# Designing a minibinder for a HicB antitoxin

The target is a bacterial HicB family antitoxin from a type II toxin-antitoxin system.

Target sequence: MKYEKFLVVIEKGPKNFCAYSPDLPGVFTTGKTREETERNMLEALQLHVDGMKADGDKIPRPESSALTMMVEVPTKTEAKKRLEKDKVKPNSWPKLSSRALTSR

Starting binder: DEKERIAKEFMKEVREKENVELEDGILYIYYEGKKYPIPVKVRGILVLRPEKAKARKVKKGVKSIEEGLDILEDVLEFKPVREYFVKYLEAAQ

Backbone model:
Amino acid sequence: MKYEKFLVVIEKGPKNFCAYSPDLPGVFTTGKTREETERNMLEALQLHVDGMKADGDKIPRPESSALTMMVEVPTKTEAKKRLEKDKVKPNSWPKLSSRALTSR
Amino acid sequence: DEKERIAKEFMKEVREKENVELEDGILYIYYEGKKYPIPVKVRGILVLRPEKAKARKVKKGVKSIEEGLDILEDVLEFKPVREYFVKYLEAAQ
Repeated sequence: MKYEKFLVVIEKGPKNFCAYSPDLPGVFTTGKTREETERNMLEALQLHVDGMKADGDKIPRPESSALTMMVEVPTKTEAKKRLEKDKVKPNSWPKLSSRALTSR
Repeated sequence: DEKERIAKEFMKEVREKENVELEDGILYIYYEGKKYPIPVKVRGILVLRPEKAKARKVKKGVKSIEEGLDILEDVLEFKPVREYFVKYLEAAQ
């Protein structure tokens, strides 16, 4: 039995949650809770993959990854003090590679 | 935004004109002279394939047109779904 890992994103909306996958477009579910939405999404992904195989379609290779970053959310006063101290200039900030943030 | 407007106009026209058929959990919606197969399962499961404007039959789909349209409208409240759905509409040219 062979398995593939598809990235799943869950978004909270006003009335419910929604799930989708950047790795397998076109599959969408909802649920009243995050946990229900996760269960629905697994079922939906399996249904779609089963159907694609039955149709002879190629299953897309999962290429997505995700991470979370801790970003300080300062007060308005703290933010203004930081900007004055650093005197932020256009294009003067070094670009930050996403790989540098995954050293944990 | 533009895709939110398109999705809302789609739902409004579909509900007003009632150009919708239901077969085996698939909504067949006639919109702007084209037929869109939209499979809807009772738990809000939608599977769309924009490259062929084709939808897979769902054995345990919704039992009524109104239930199916409600689910479709619910998922279209999410931006990633609207973006994909607009591409789906365009692919059915």

All structures and binding effects here are computed, not measured.

## Round 1

Problem: How would changing the binder's arginine 56 to lysine and valine 81 to alanine affect the interaction?

Solution: It would greatly weaken predicted binding, so the starting binder remains the working design. Arg56, in a loop, forms a salt bridge with target Asp55 and hydrogen-bonds to the backbone of target Gly51, while helical Val81 rests on target Phe28. The variant cannot be placed reliably. Lysine's fewer hydrogen-bond donors or alanine's smaller surface could be responsible.

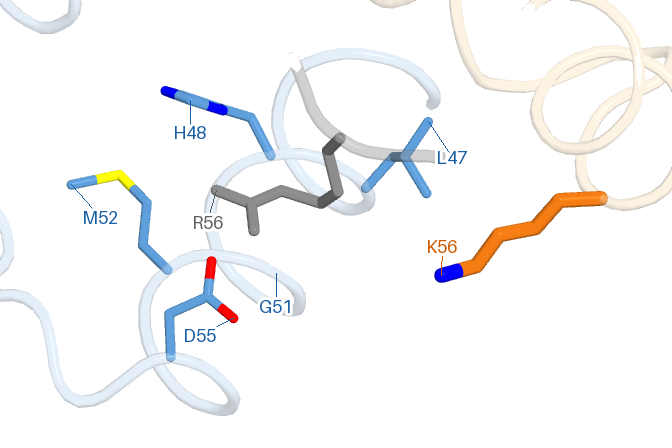
Arginine 56 to lysine, overlaid on the earlier pose near target Gly51 and Asp55, with the old side chain gray, the new orange and target residues blue. In every panel, a dashed line is a polar contact in that particular model; only those that persist from model to model count as bonds in the text.

## Round 2

Problem: Could changing the binder's arginine 43 to glutamine, leucine 48 to tyrosine and arginine 49 to lysine boost binding?

Solution: No, predicted binding falls sharply. These loop residues normally link Arg43 to target Asn40 and Glu43, the Leu48 backbone to target Gly26, and Arg49 to target His48, Asp55 and Asp57. Glutamine gives up a charge and tyrosine adds bulk, but without a trustworthy pose the cause stays open.

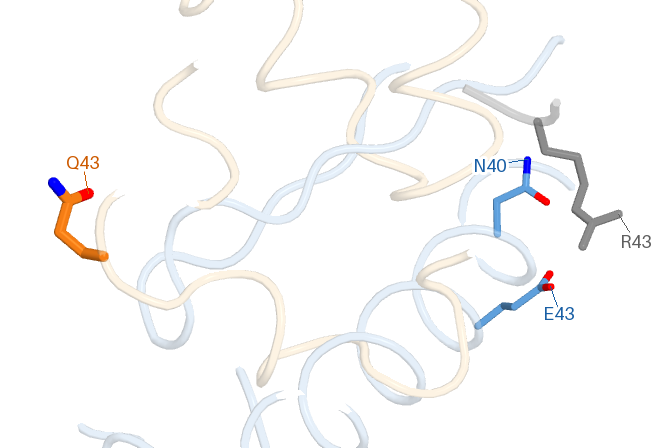
Arginine 43 to glutamine, overlaid on the earlier pose near target Asn40 and Glu43.

## Round 3

Problem: Is changing the binder's leucine 48 and valine 75 to isoleucine expected to increase affinity?

Solution: No; a large decrease is expected. Leu48 bonds through its backbone to target Gly26, and helical Val75 touches target Thr30. Both changes preserve hydrophobic character, yet no dependable complex emerges, and the old contacts do not explain why.

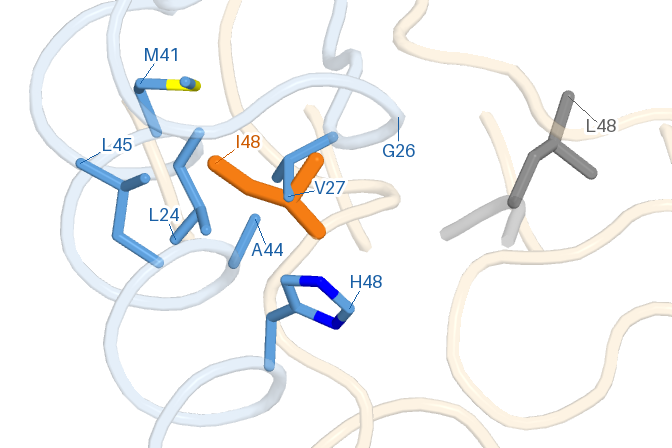
Leucine 48 to isoleucine, overlaid on the earlier pose near target Gly26, Val27 and His48.

## Round 4

Problem: With arginine 43 to methionine, arginine 56 to leucine and phenylalanine 78 to arginine, does the binder hold the target less well than the working design?

Solution: Yes, less well in the prediction. Met43 and Leu56 cannot keep their salt bridges: the first only grazes the target, and the second shifts to target Leu47. Phe78, in a loop, covers target Glu11, Gly13, Asn16, Phe17 and Cys18, whereas Arg78 retains only Cys18, suggesting that this patch suits a flat ring. Binder Asp74 and Glu77 also lose target Lys15, and Val75 loses target Thr30.

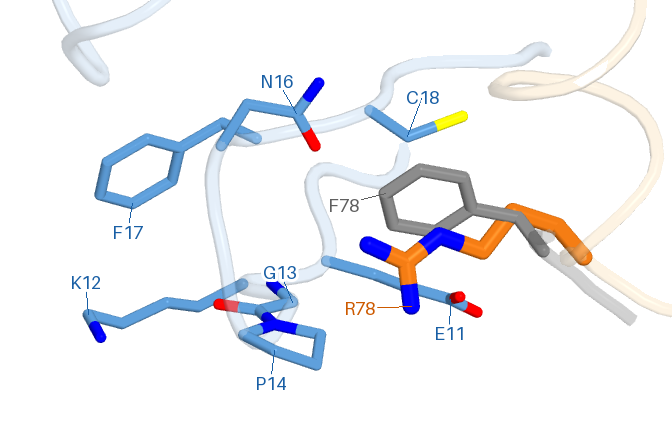
Phenylalanine 78 to arginine beside target Glu11, Gly13 and Cys18.

## Round 5

Problem: How would changing the binder's arginine 49 to asparagine and tyrosine 84 to phenylalanine affect the interaction?

Solution: Predicted binding stays about level, and the variant is not kept. Short, neutral Asn49 loses target His48, Asp55 and Asp57. Helical Phe84 covers target Pro25, Gly26 and Phe28 just as tyrosine does, so the hydroxyl seems dispensable. Either the lost salt bridges matter little or the changes offset each other.

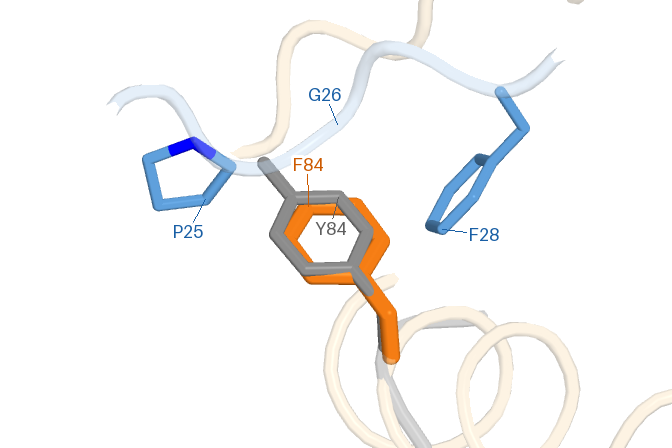
Tyrosine 84 to phenylalanine beside target Pro25, Gly26 and Phe28.

## Round 6

Problem: Could changing the binder's phenylalanine 78 to leucine and valine 81 to aspartate boost binding?

Solution: No, a steep drop is predicted, with no convincing pose. Leucine removes the ring lying over target Gly13 and Cys18, and aspartate puts a charge where valine meets target Phe28. Burying that charge would probably be costly, though either change could do the damage.

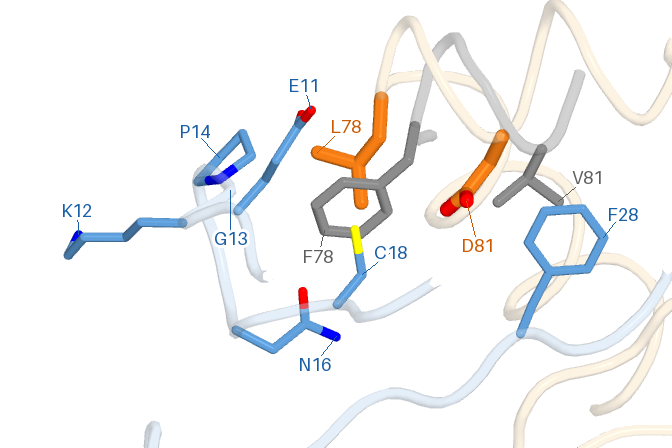
Phenylalanine 78 to leucine and valine 81 to aspartate near target Gly13, Cys18 and Phe28.

## Round 7

Problem: Is changing the binder's isoleucine 45 to valine, arginine 49 to lysine and proline 80 to arginine expected to increase affinity?

Solution: No; a large decrease is expected, and the binder's placement becomes uncertain. Valine shortens a strand residue touching target Ala44, and lysine alters the partner of target Asp55 and Asp57. Arginine replaces a compact helical proline nestled against target Glu11 and Tyr20. Their effects cannot be separated.

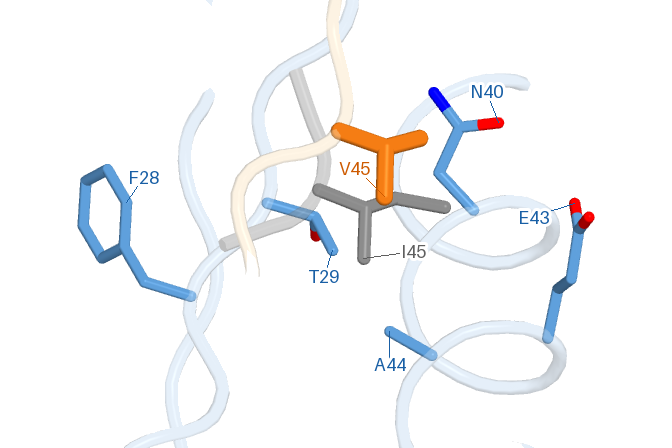
Isoleucine 45 to valine near target Thr29, Asn40 and Ala44.

## Round 8

Problem: With leucine 46 to asparagine and arginine 56 to lysine, does the binder hold the target less well?

Solution: Yes, far less well in the model, which settles on no reliable pose. Leu46 pairs its backbone with target Phe28, and asparagine, a poor strand former, may unsettle that pairing. However, Lys56 also features in the loss in round 1, so asparagine cannot be singled out.

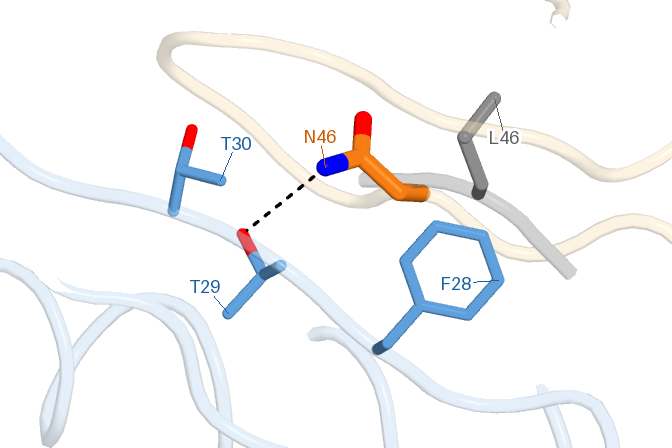
Leucine 46 to asparagine near target Phe28, Thr29 and Thr30.

## Round 9

Problem: How would changing the binder's arginine 43 to leucine, arginine 49 to tyrosine and proline 80 to leucine affect the interaction?

Solution: It would greatly weaken predicted binding. The charges facing target Glu43, Asp55 and Asp57 disappear, as does the proline ring against target Tyr20, and no credible complex remains. Round 5 tolerates a neutral residue 49, so losing that charge is unlikely to be the whole explanation.

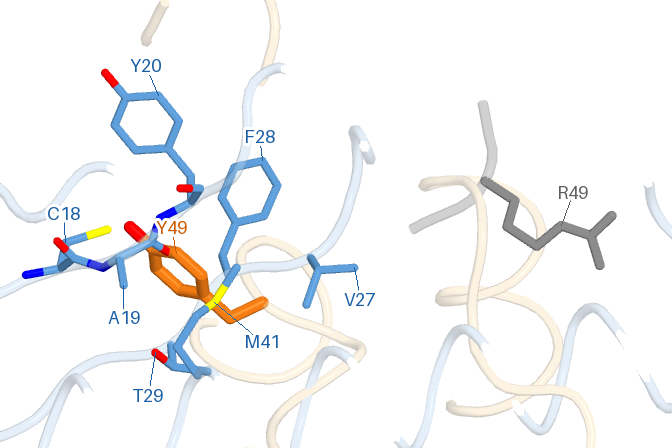
Arginine 49 to tyrosine, overlaid on the earlier pose, with target Tyr20, Val27 and Phe28.

## Round 10

Problem: Could changing the binder's lysine 41 to leucine and leucine 48 to isoleucine boost binding?

Solution: No, predicted binding stays about level, so the working design stands. Leu41, in a loop, trades a salt bridge with target Glu43 for a faint touch on target Leu47. Ile48 keeps the backbone bond to target Gly26. Its tolerance here suggests that round 3's loss involves Ile75, alone or in combination.

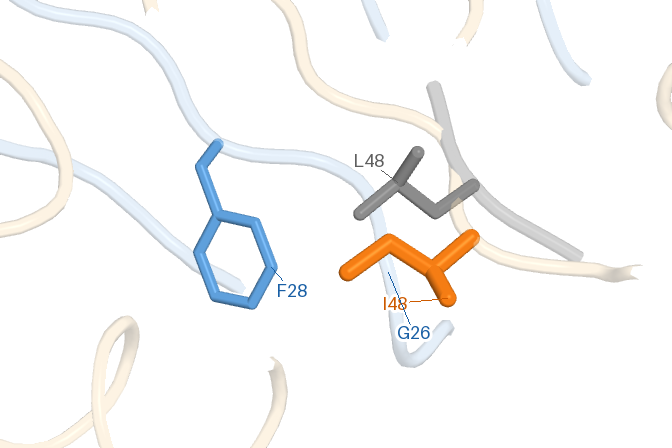
Leucine 48 to isoleucine beside target Gly26 and Phe28.

## Round 11

Problem: Is changing the binder's valine 75 to glutamine, glutamate 77 to aspartate and valine 81 to histidine expected to increase affinity?

Solution: No; a large decrease is expected, leaving the pose unresolved. Aspartate shortens the helical side chain that reaches target Lys15. The valines meeting target Thr30 and Phe28 both become larger and more polar, which plausibly spoils nonpolar packing.

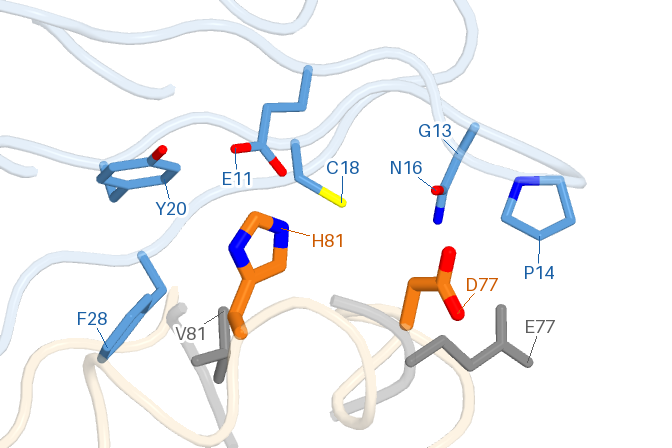
Valine 81 to histidine and glutamate 77 to aspartate near target Asn16, Tyr20 and Phe28.

## Round 12

Problem: With valine 75 to leucine and lysine 87 to glutamate, does the binder hold the target less well?

Solution: No, it is predicted to bind better and becomes the working design. Where valine touches only target Thr30, Leu75 spans Phe28, Thr29 and Thr30. Binder Val47 also gains target Val27, although Glu77 loses target Lys15. Leucine branches farther from the backbone than valine or isoleucine, which may suit both this reach and its helix. Helical residue 87 has no lasting target contact before or after, but could contribute indirectly.

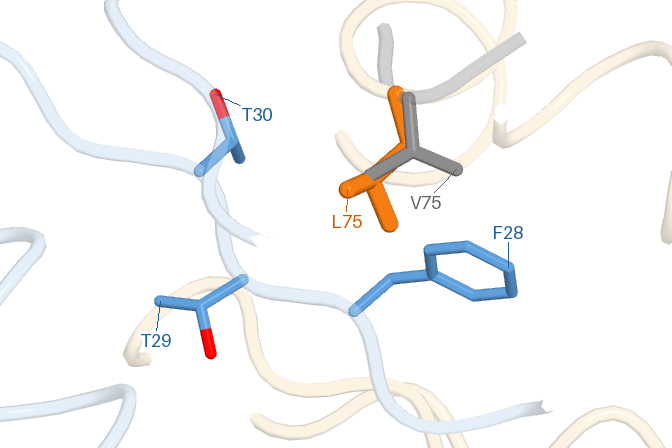
Valine 75 to leucine beside target Phe28, Thr29 and Thr30.

## Round 13

Problem: How would changing the binder's valine 42 to proline and tyrosine 84 to phenylalanine affect the interaction?

Solution: It would strengthen predicted binding, and both changes join the working design. Phe84 keeps target Pro25, Gly26 and Phe28, while residue 42 remains without a stable target contact. Binder Phe78 picks up target Asn16, and Arg49 loses target Asp57. Proline may stiffen the loop leading into the binding strand, but the contacts do not establish a cause.

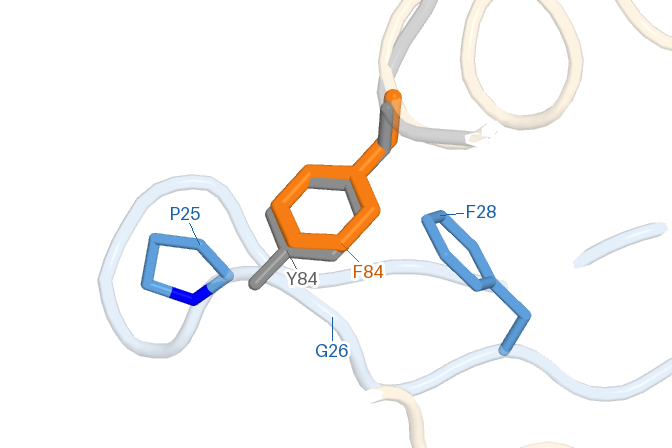
Tyrosine 84 to phenylalanine against target Pro25, Gly26 and Phe28.

## Round 14

Problem: Could changing the binder's arginine 56 to tyrosine and proline 80 to alanine boost binding?

Solution: No, predicted binding falls, and neither change is kept. Tyr56 gives up the salt bridge to target Asp55, but lies against target His48 and Gly51 and hydrogen-bonds to His48, including its backbone. Ala80 keeps target Tyr20 and loses target Glu11. Either trade could account for the decline.

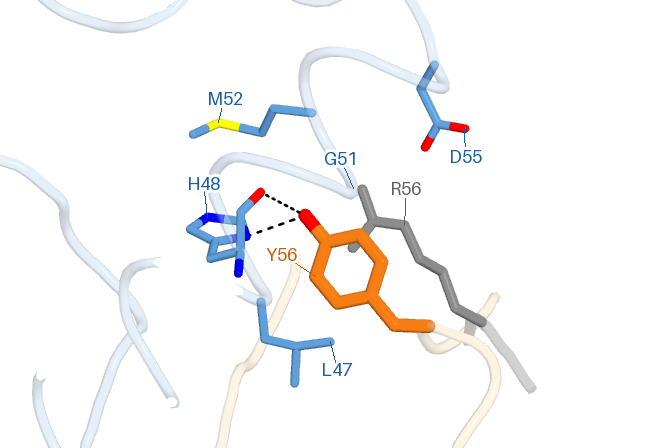
Arginine 56 to tyrosine near target His48, Gly51 and Asp55.

## Round 15

Problem: Is changing the binder's glutamate 77 to glutamine and proline 80 to phenylalanine expected to increase affinity?

Solution: No; a decrease is expected. Residue 77 has no persistent target contact in either form. Phe80, like alanine, keeps target Tyr20 but loses Glu11, hinting that proline's shape matters more than size. Binder Asp74 gains a hydrogen bond to target Asn16, while Arg43 and Ile45 lose contacts with target Asn40 and Thr29, respectively.

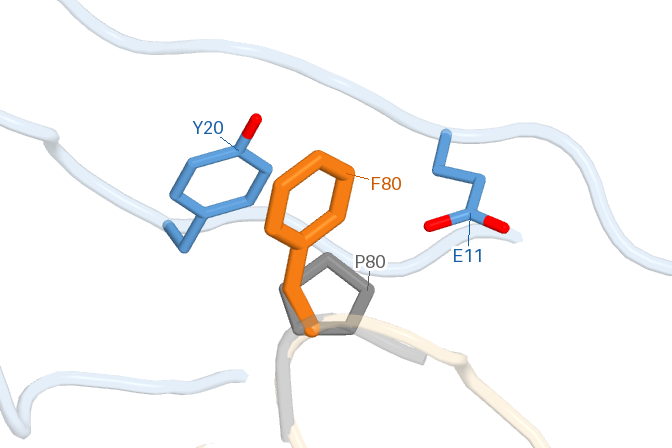
Proline 80 to phenylalanine beside target Glu11 and Tyr20.

## Round 16

Problem: With alanine 53 to lysine, alanine 55 to proline and arginine 56 to tyrosine, does the binder hold the target less well?

Solution: No, it is predicted to bind better, and all three changes enter the working design. Tyr56 again exchanges the salt bridge to target Asp55 for hydrogen bonds to target His48, and its ring now covers Leu47, His48 and Gly51. Loop residues 53 and 55 make no sustained target contact, though proline may help position the tyrosine. Unlike round 14, this variant retains binder Pro80, which could also explain the difference.

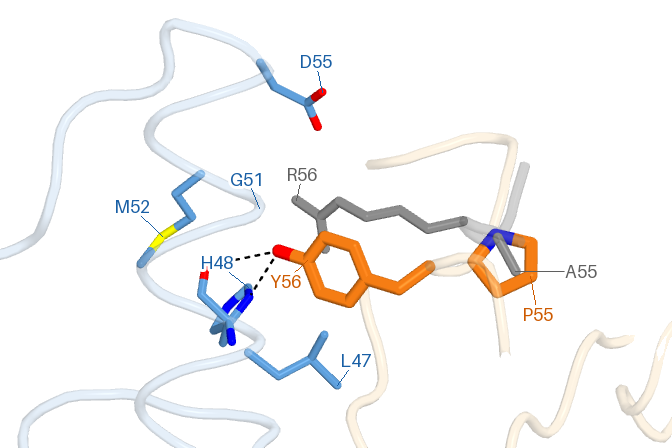
Arginine 56 to tyrosine and alanine 55 to proline near target Leu47, His48 and Gly51.

## Round 17

Problem: How would changing the binder's glycine 44 to alanine, leucine 48 to methionine and valine 81 to threonine affect the interaction?

Solution: It would greatly weaken predicted binding. Ala44 loses glycine's backbone bond to target Thr30, and Met48 loses the one to target Gly26, loosening both ends of the strand pairing. Alanine's methyl group may crowd this close approach. Thr81 still meets target Phe28, though with a more polar surface, and binder Val47 loses target Val27.

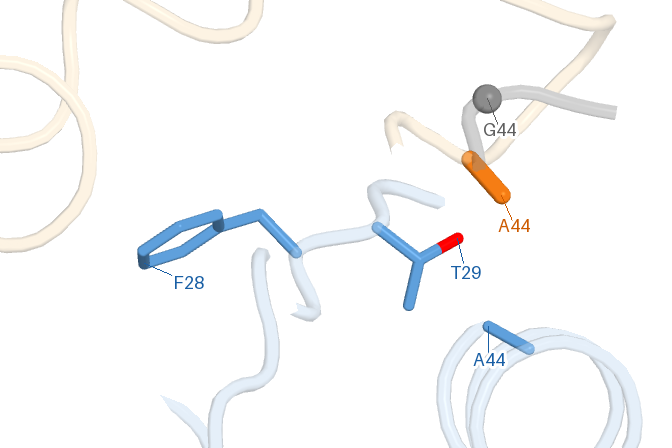
Glycine 44 to alanine near target Phe28 and Thr29, with the old binder overlaid on the new pose.

## Round 18

Problem: Could changing the binder's isoleucine 45 to threonine, leucine 46 to valine and phenylalanine 78 to leucine boost binding?

Solution: No, predicted binding falls sharply. Ile45 nestles among target Thr29, Asn40, Glu43 and Ala44, whereas Thr45 keeps only Ala44 and a new hydrogen bond to Thr29. Val46 preserves the backbone bond to target Phe28. Leu78 reaches target Glu11 and Cys18 but loses Gly13, Asn16 and Phe17. Reduced packing at 45 and 78 is the likeliest explanation.

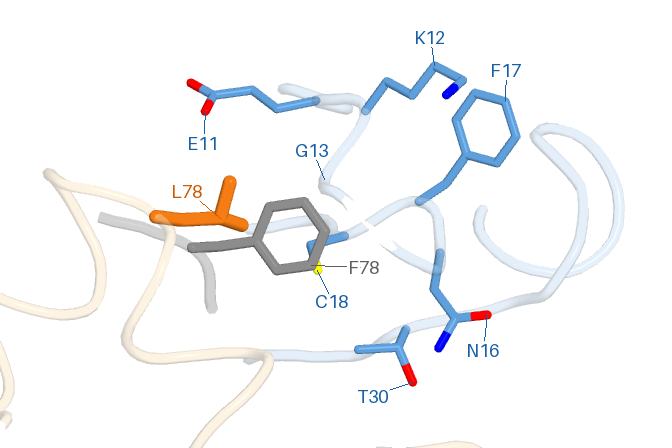
Phenylalanine 78 to leucine beside target Glu11, Gly13 and Cys18.

## What the target wants

The best design comes from round 16 and includes the changes from rounds 12 and 13. It is predicted to bind far better than the start, with a confidently modelled interface.

Final binder: DEKERIAKEFMKEVREKENVELEDGILYIYYEGKKYPIPVKPRGILVLRPEKKKPYKVKKGVKSIEEGLDILEDLLEFKPVREFFVEYLEAAQ

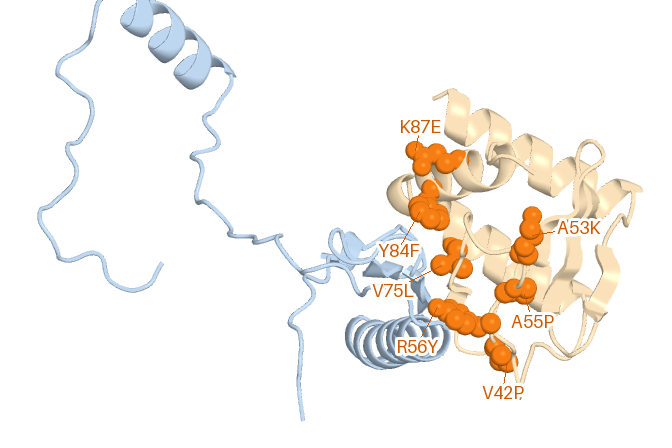
The final complex, with the target pale blue, the binder pale orange and side chains that differ from the start as orange spheres.

The predictions favor backbone pairing of binder Gly44, Leu46 and Leu48 with target Thr30, Phe28 and Gly26, supported by hydrophobic Ile45 and Val47. Around target Phe28, they favor leucine at binder position 75, valine at 81 and an aromatic ring at 84. Binder Phe78 suits the patch around target Gly13 and Cys18, and Pro80 suits target Glu11 and Tyr20. Against target His48, the preferred residue is binder Tyr56, accompanied by Lys53 and Pro55.

Salt bridges from binder Lys41 and Arg49 appear more negotiable than this packing. The predictions discourage disturbing the strand pairing, putting lysine at 56, introducing polar residues at 45, 75 or 81, and replacing Phe78 or Pro80. Because every round combines changes, these preferences remain inferences.